# A nanobody against a Rap1a immunity protein domain

Our target is a Rap1a immunity protein domain-containing protein from Alphaproteobacteria, and the sequence may cover just one domain of it.

Target sequence: MMKRLFFFALLFLSLPKQDVFAFEDRRTVELMLVGCRFQAQRPAPVRDAEWSQSFECRDALRTIVADGRRQPKFLSSCVPDSVTEHEIARAVVQILERNPERFKERFDIRATTALHEAWPCP

The site is largely helical. It offers the hydrophobic side chains of Leu31, Val34, Trp51 and Phe55, the acids Glu56 and Asp59, and a neighbouring loop carrying Arg26 and Arg27. The binder is a nanobody of 125 residues.

Starting nanobody: QVQLQESGGGLVQAGGSLRLSCAASGHTFSIRIMGWFRQAPGKEREFVGAINWRRGSTSYADSVKDRFTISRDNAKNTVYLEMNNLKPEDTAVYYCAANTYDERINTEEGYKYYWGQGTQVTVSS

A model of the two together, with the target as the first chain:
């Protein structure tokens, strides 16, 4: 048991360090989807939650999109400049809503994988 | 608690410029987004633009894009709305708004919302 645990620890230490976007934002999918649903349709906030939550979504997705080309290949995304922020939010919402059981997971990680699915880099 | 106070409104001729200020006080560390709205008589309140308090990224309504600029001075806890090339249709009461977020709560209940009392902007001619 101790040899196998030590062997696994050494193996992980020998793996190349991957520069994954630092996932510092702990907000959940459930929380962020409120604003992202509005951002996917239009940014016409009429309520307190709509205006600020929509902006929260847009701002978070801008950051994730900007970092997309710098992610490892299994997470990288290459969103064309012609794609609007509404279209980005729509794709992310559609992908994430397939798995409601995962709504307690972190949005920044899940949105990164959603962008990879929608717009993988060649 | 956060308190918001707008200032800088007034009368200006079409084509002119005006700068609004919104000073925040209280628990300003928890502010995430600050925004500007406007409401003309008989119309619904409409979004003008917003700024991420920490990062400085901005978003604008299409009707004011390229004419209005939002900036911030975090040392003064103040956000600004620079309005250029003003038109009579820009006449409205302008409101500052902010949200705050308590990261310990990590749900929608962690957000709180605040509004200023508004400042009148009148564009003549």

Both chains are numbered sequentially, without an antibody numbering scheme. Nothing here has been tested at the bench: the structures and all effects on binding are computed.

At the outset, the nanobody's CDR1 meets target Trp51, Phe55 and Glu56, CDR2 reaches Phe55 and Asp59, and CDR3 covers Arg27, Leu31 and Val34. Each mutant is built on the best design so far, the current lead, and compared with it.

## Around target Leu31 and Glu56

We begin in CDR3 with E108K, which scores level with the starting design and is not kept. The binder's Glu108 rests against target Leu31 and Val34, whereas lysine only grazes Leu31 and Gln53. Elsewhere, binder Phe37 gains contact with target Val46, and binder Arg55 a hydrogen bond to target Thr63. Reversing the charge matters so little that charge is probably not what this spot recognizes.

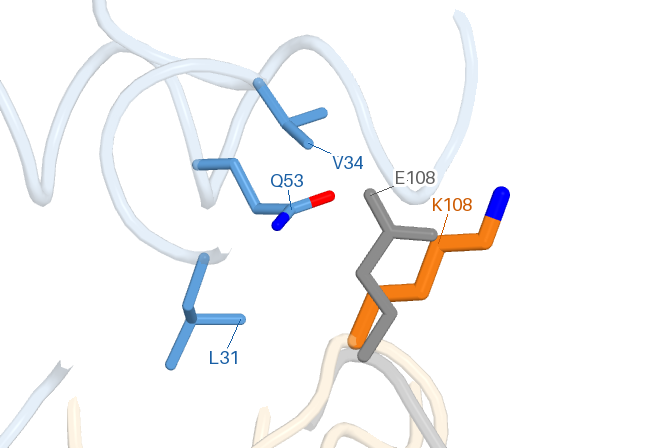
E108K beside target Leu31, Val34 and Gln53, with the old side chain gray, the new one orange and the target's residues blue. In every panel, a dashed line is a polar contact in that particular model; the text goes by what most predictions agree on, which may be fewer bonds.

With R32N+I33A, in CDR1, predicted binding is weaker. The binder's Arg32 forms a salt bridge with target Glu56, which asparagine replaces with a hydrogen bond. Binder Ile33 lies against target Trp51, Phe55 and Glu56, but alanine reaches only Phe55. Binder Tyr111 also loses its hold on Glu56. Either substitution could be responsible.

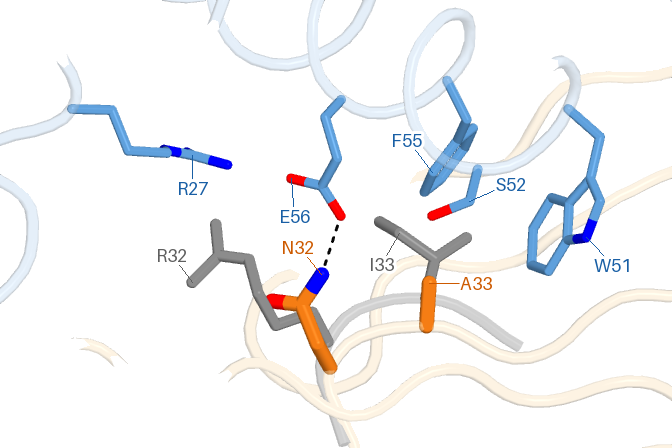
R32N+I33A with target Arg27, Trp51, Ser52, Phe55 and Glu56.

The CDR3 mutant Y101F+E108M scores above the starting design and becomes the current lead. Phenylalanine keeps the tyrosine's contacts with target Arg27 and Leu31, without the hydroxyl. Methionine keeps Leu31 and Val34 and adds Gln53, while binder Asn106 gains a hydrogen bond to the backbone of target Arg26. Less polar side chains plausibly suit this greasy patch, though we cannot divide the credit.

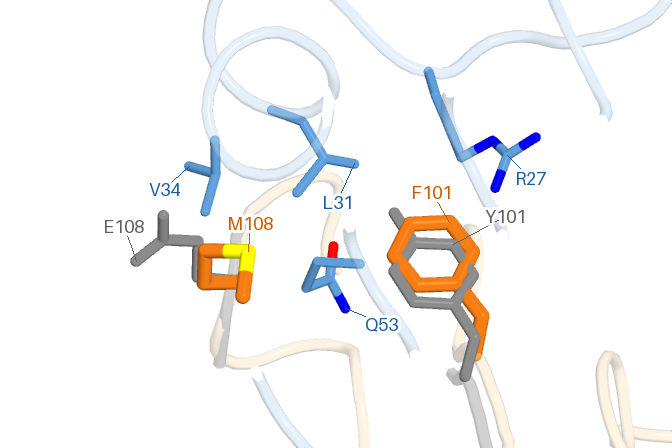
Y101F+E108M with target Arg27, Leu31, Val34 and Gln53.

R32G+F101S gives far weaker predicted binding. Neither small residue stays in touch with the target, so the salt bridge to Glu56 disappears along with the ring's cover over Arg27 and Leu31. Binder Tyr111 also loses its hydrogen bond to target Arg27. Together, the substitutions seem to hollow out this side of the interface.

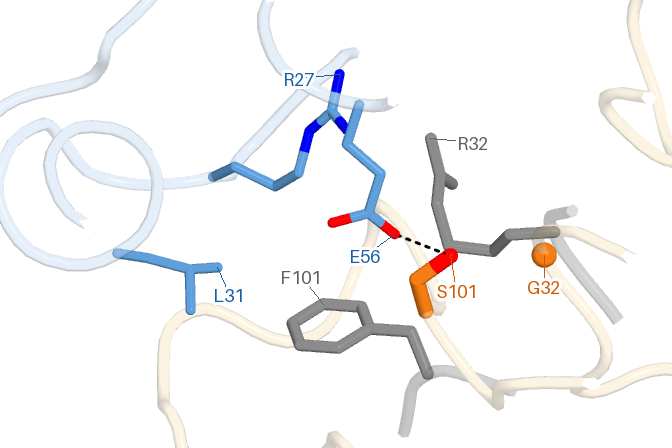
R32G+F101S with target Arg27, Leu31 and Glu56.

For I33V+R55G, the prediction is essentially unchanged, and the current lead stays. Valine, branched like isoleucine, still meets target Phe55 and Glu56 and here touches Trp51 too. In CDR2, binder Arg55 only brushes target Asp59 and Thr63, so there is probably little to lose when glycine withdraws from them.

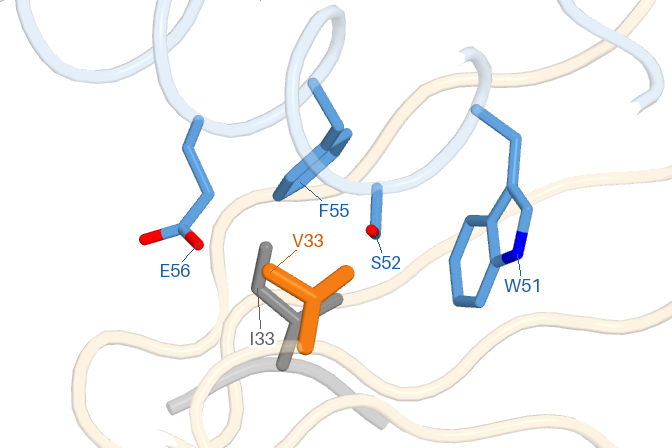
I33V with target Trp51, Ser52, Phe55 and Glu56.

Y111K, a single substitution in CDR3, scores below the current lead. The tyrosine hydrogen-bonds to target Arg27 and Glu56 and lies against Leu31, Gln53 and Glu56. Lysine keeps Leu31 and makes a salt bridge to Glu56, but binder Arg32 loses its own bridge to that acid. Apparently one ion pair simply replaces another, while the ring's broader contacts are lost.

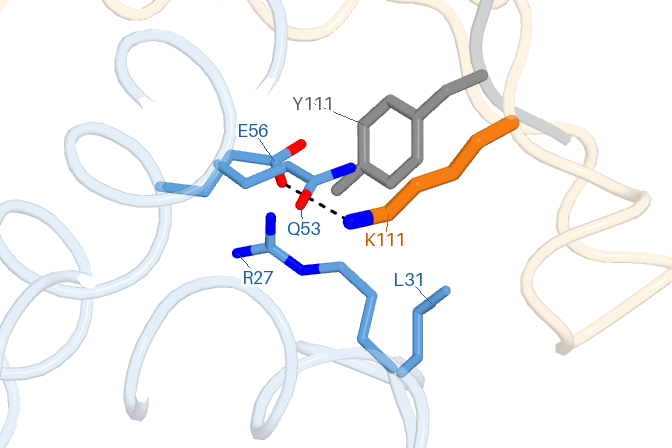
Y111K with target Arg27, Leu31, Gln53 and Glu56.

## The helix from target Trp51 to Arg62

Next comes S57M+N99T, for which predicted binding is stronger, and both substitutions go into the current lead. In CDR2, Ser57 hydrogen-bonds to target Asp59, whereas methionine lies along Asp59 and Arg62. In CDR3, Asn99 hydrogen-bonds to target Glu56, whereas threonine nestles against Ser52. Each trades a polar bond for close packing, which may pay because water competes for exposed hydrogen bonds.

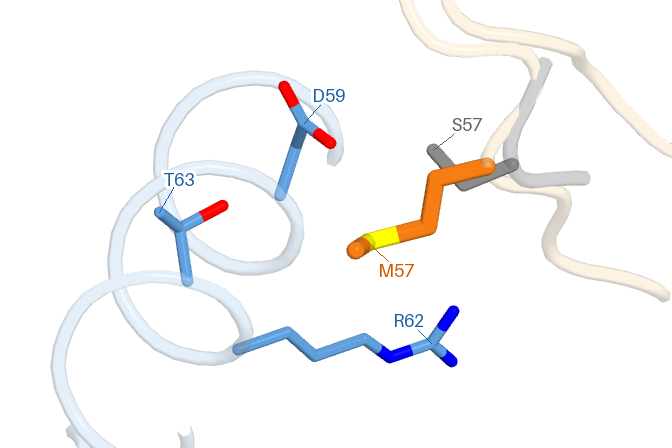
S57M with target Asp59, Arg62 and Thr63.

A50V, in CDR2, scores below the current lead. Alanine and valine both touch target Trp51 and Phe55, so the contacts alone do not explain the drop. Perhaps the space beside those rings is too tight for a branched side chain.

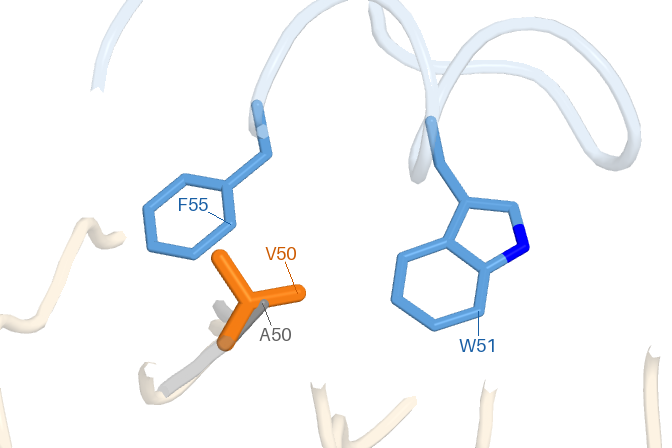
A50V with target Trp51 and Phe55.

## Target Arg26, Arg27 and the adjoining helices

With R32Y+M108S, the design scores far below the current lead. Tyrosine removes the positive charge near target Arg27, hydrogen-bonds to it and touches Glu56, but cannot form the salt bridge. Serine gives up target Val34 and only skims Leu31 and Gln53. Binder Phe101 and Tyr111 both lose interactions with Arg27, so the disturbance extends beyond the two substituted positions.

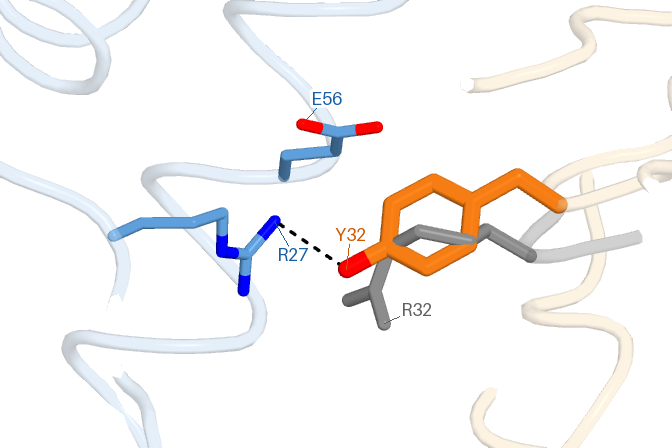
R32Y with target Arg27 and Glu56.

The mutant G35H+N106R is predicted to bind more weakly. In CDR1, histidine reaches target Trp51 and Ser52, where glycine hardly made contact, but binder Ile33 loses Trp51, possibly through crowding. In CDR3, arginine gives up Asn106's bond to the target Arg26 backbone and finds no lasting partner. Binder Phe101 also slips off target Arg27. Either substitution might carry the cost.

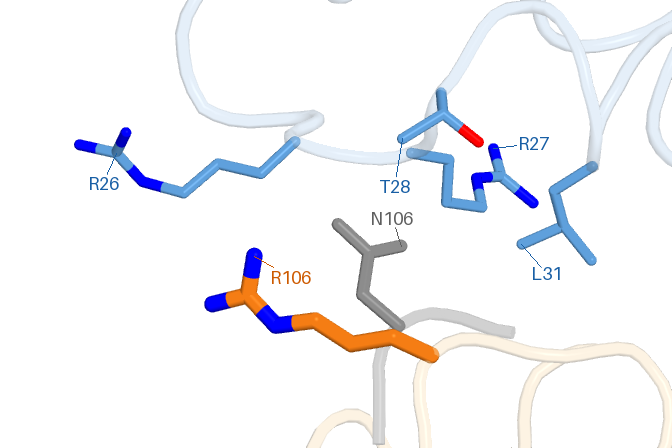
N106R with target Arg26, Arg27, Thr28 and Leu31.

I33V+M57S scores on a par with the current lead and is not carried forward. Valine preserves isoleucine's contacts with target Trp51, Ser52, Phe55 and Glu56. Serine restores the hydrogen bond to target Asp59 but gives up Arg62. Other contacts shift both ways: binder Arg32 gains a salt bridge to target Asp25, while binder Asn106 loses its backbone bond. Met57 therefore looks dispensable in this setting, although compensation could hide its contribution.

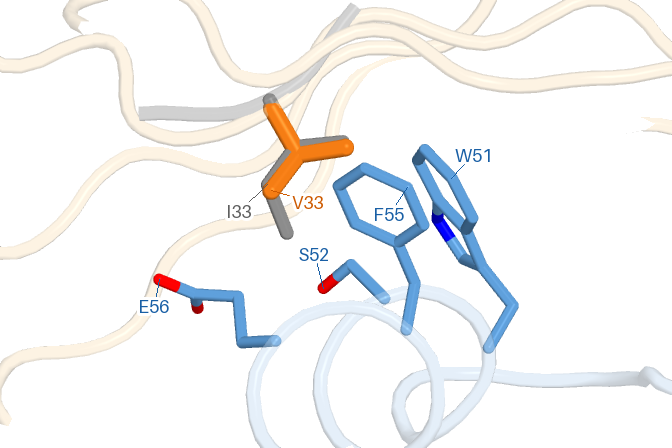
I33V with target Trp51, Ser52, Phe55 and Glu56, the old binder laid onto the new pose.

Predicted binding is weaker for R32I+T107R. Isoleucine makes only glancing contact with target Arg27 and Glu56, and the salt bridge is gone. At CDR3 position 107, threonine and arginine alike just brush target Leu31. The lost bridge is the likelier cause, although arginine also brings a positive charge toward an already basic part of the target.

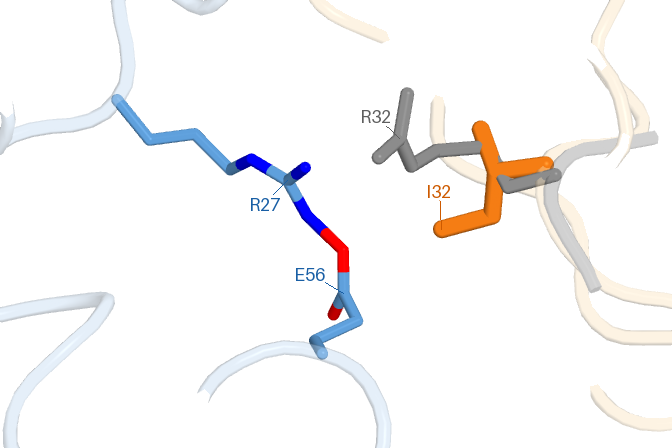
R32I with target Arg27 and Glu56.

N106E on its own scores below the current lead. An acid might seem a natural partner for the target's arginines, but the asparagine binds the backbone of Arg26. Glutamate, longer and unable to donate a hydrogen bond from its side chain, loses that link and merely grazes target Thr28 and Leu31. Since arginine also misses the link, geometry probably matters more here than charge.

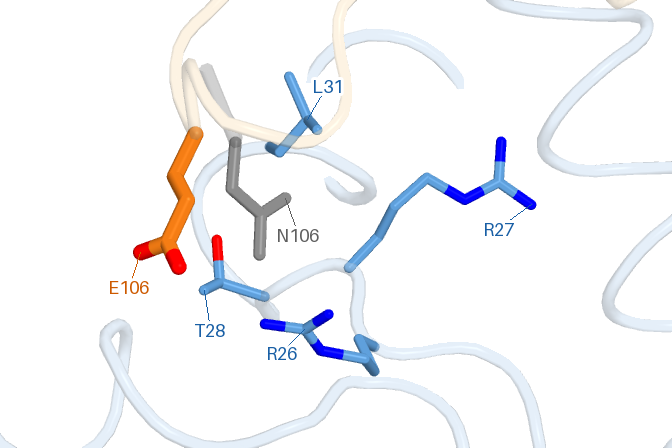
N106E with target Arg26, Arg27, Thr28 and Leu31.

## The surface around target Ser52 and Glu56

Back in CDR1, I33M weakens predicted binding. Isoleucine spans target Trp51, Ser52, Phe55 and Glu56, while methionine retains only Ser52 and Phe55. Being hydrophobic is apparently not enough, and a flexible, unbranched chain may fill this surface less well.

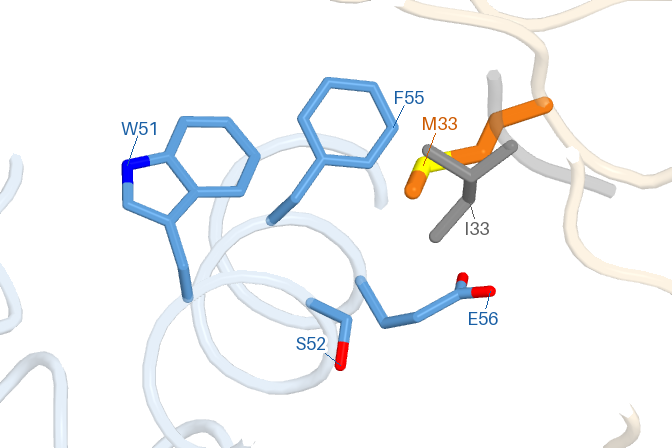
I33M with target Trp51, Ser52, Phe55 and Glu56.

Y111E falls far below the current lead. All of the tyrosine's contacts with target Arg27, Leu31, Gln53 and Glu56 vanish, leaving a hydrogen bond to Ser52 in their place. Glutamate lacks the ring, as lysine does, and probably adds repulsion from Glu56, which would explain the larger drop.

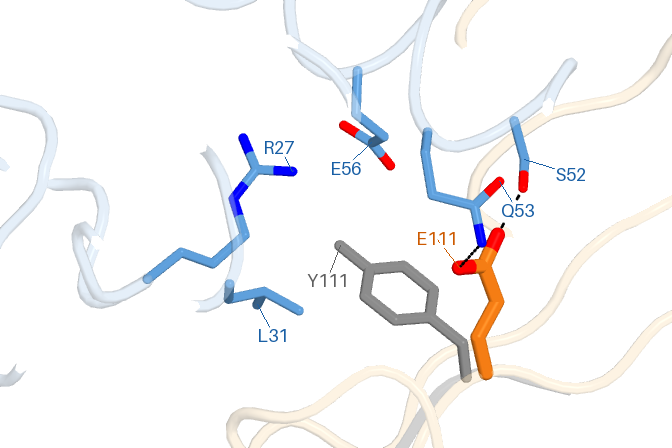
Y111E with target Arg27, Leu31, Ser52, Gln53 and Glu56.

With I33F, predicted binding is stronger, and this mutant becomes the current lead. Phenylalanine touches the same target residues as isoleucine, but its broad, rigid ring may fit more fully against Trp51 and Phe55. The neighbours adjust as well. Binder Phe47 moves from target Trp51 to Val46 and Phe55, binder Thr99 gains a hydrogen bond to target Ser52, and binder Asn52 loses its packing against target Phe55 and Asp59.

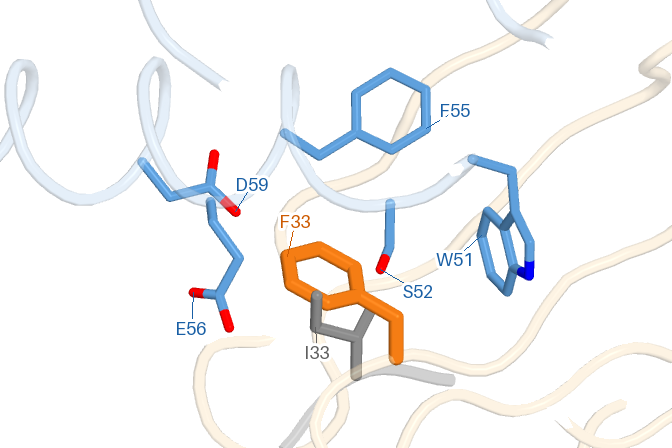
I33F with target Trp51, Ser52, Phe55, Glu56 and Asp59.

## The whole interface

The best design overall carries I33F+S57M+N99T+Y101F+E108M. It scores far above the starting nanobody, and its interface is predicted with confidence.

Final nanobody: QVQLQESGGGLVQAGGSLRLSCAASGHTFSIRFMGWFRQAPGKEREFVGAINWRRGMTSYADSVKDRFTISRDNAKNTVYLEMNNLKPEDTAVYYCAATTFDERINTMEGYKYYWGQGTQVTVSS

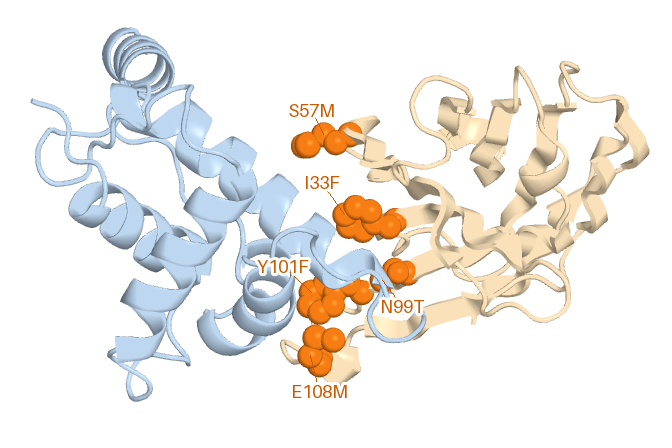
The whole final complex, with the target pale blue, the binder pale orange and the side chains that differ from the start as orange spheres.

So what does this target want? Against its Trp51 and Phe55, the predictions favor an aromatic ring at binder position 33 and a small residue at 50. Valine appears tolerated in place of Ile33, whereas methionine fares worse. Over target Leu31 and Val34, they favor hydrophobic cover from binder Phe101 and Met108. Binder Thr99 and Met57 are likewise favored as a pair, with weaker support for the methionine.

Around target Arg26, Arg27 and Glu56, the predictions favor keeping the binder's Tyr111, with its ring and hydrogen bonds, and Asn106, with its backbone link. Binder Arg32 also seems worth keeping for its salt bridge: every mutant lacking it scores lower, though each carries a second substitution. The predictions argue against charged replacements at binder positions 106 and 111, extra bulk at 50, and combinations that remove Arg32 while shrinking the side chains at 33, 101 or 108.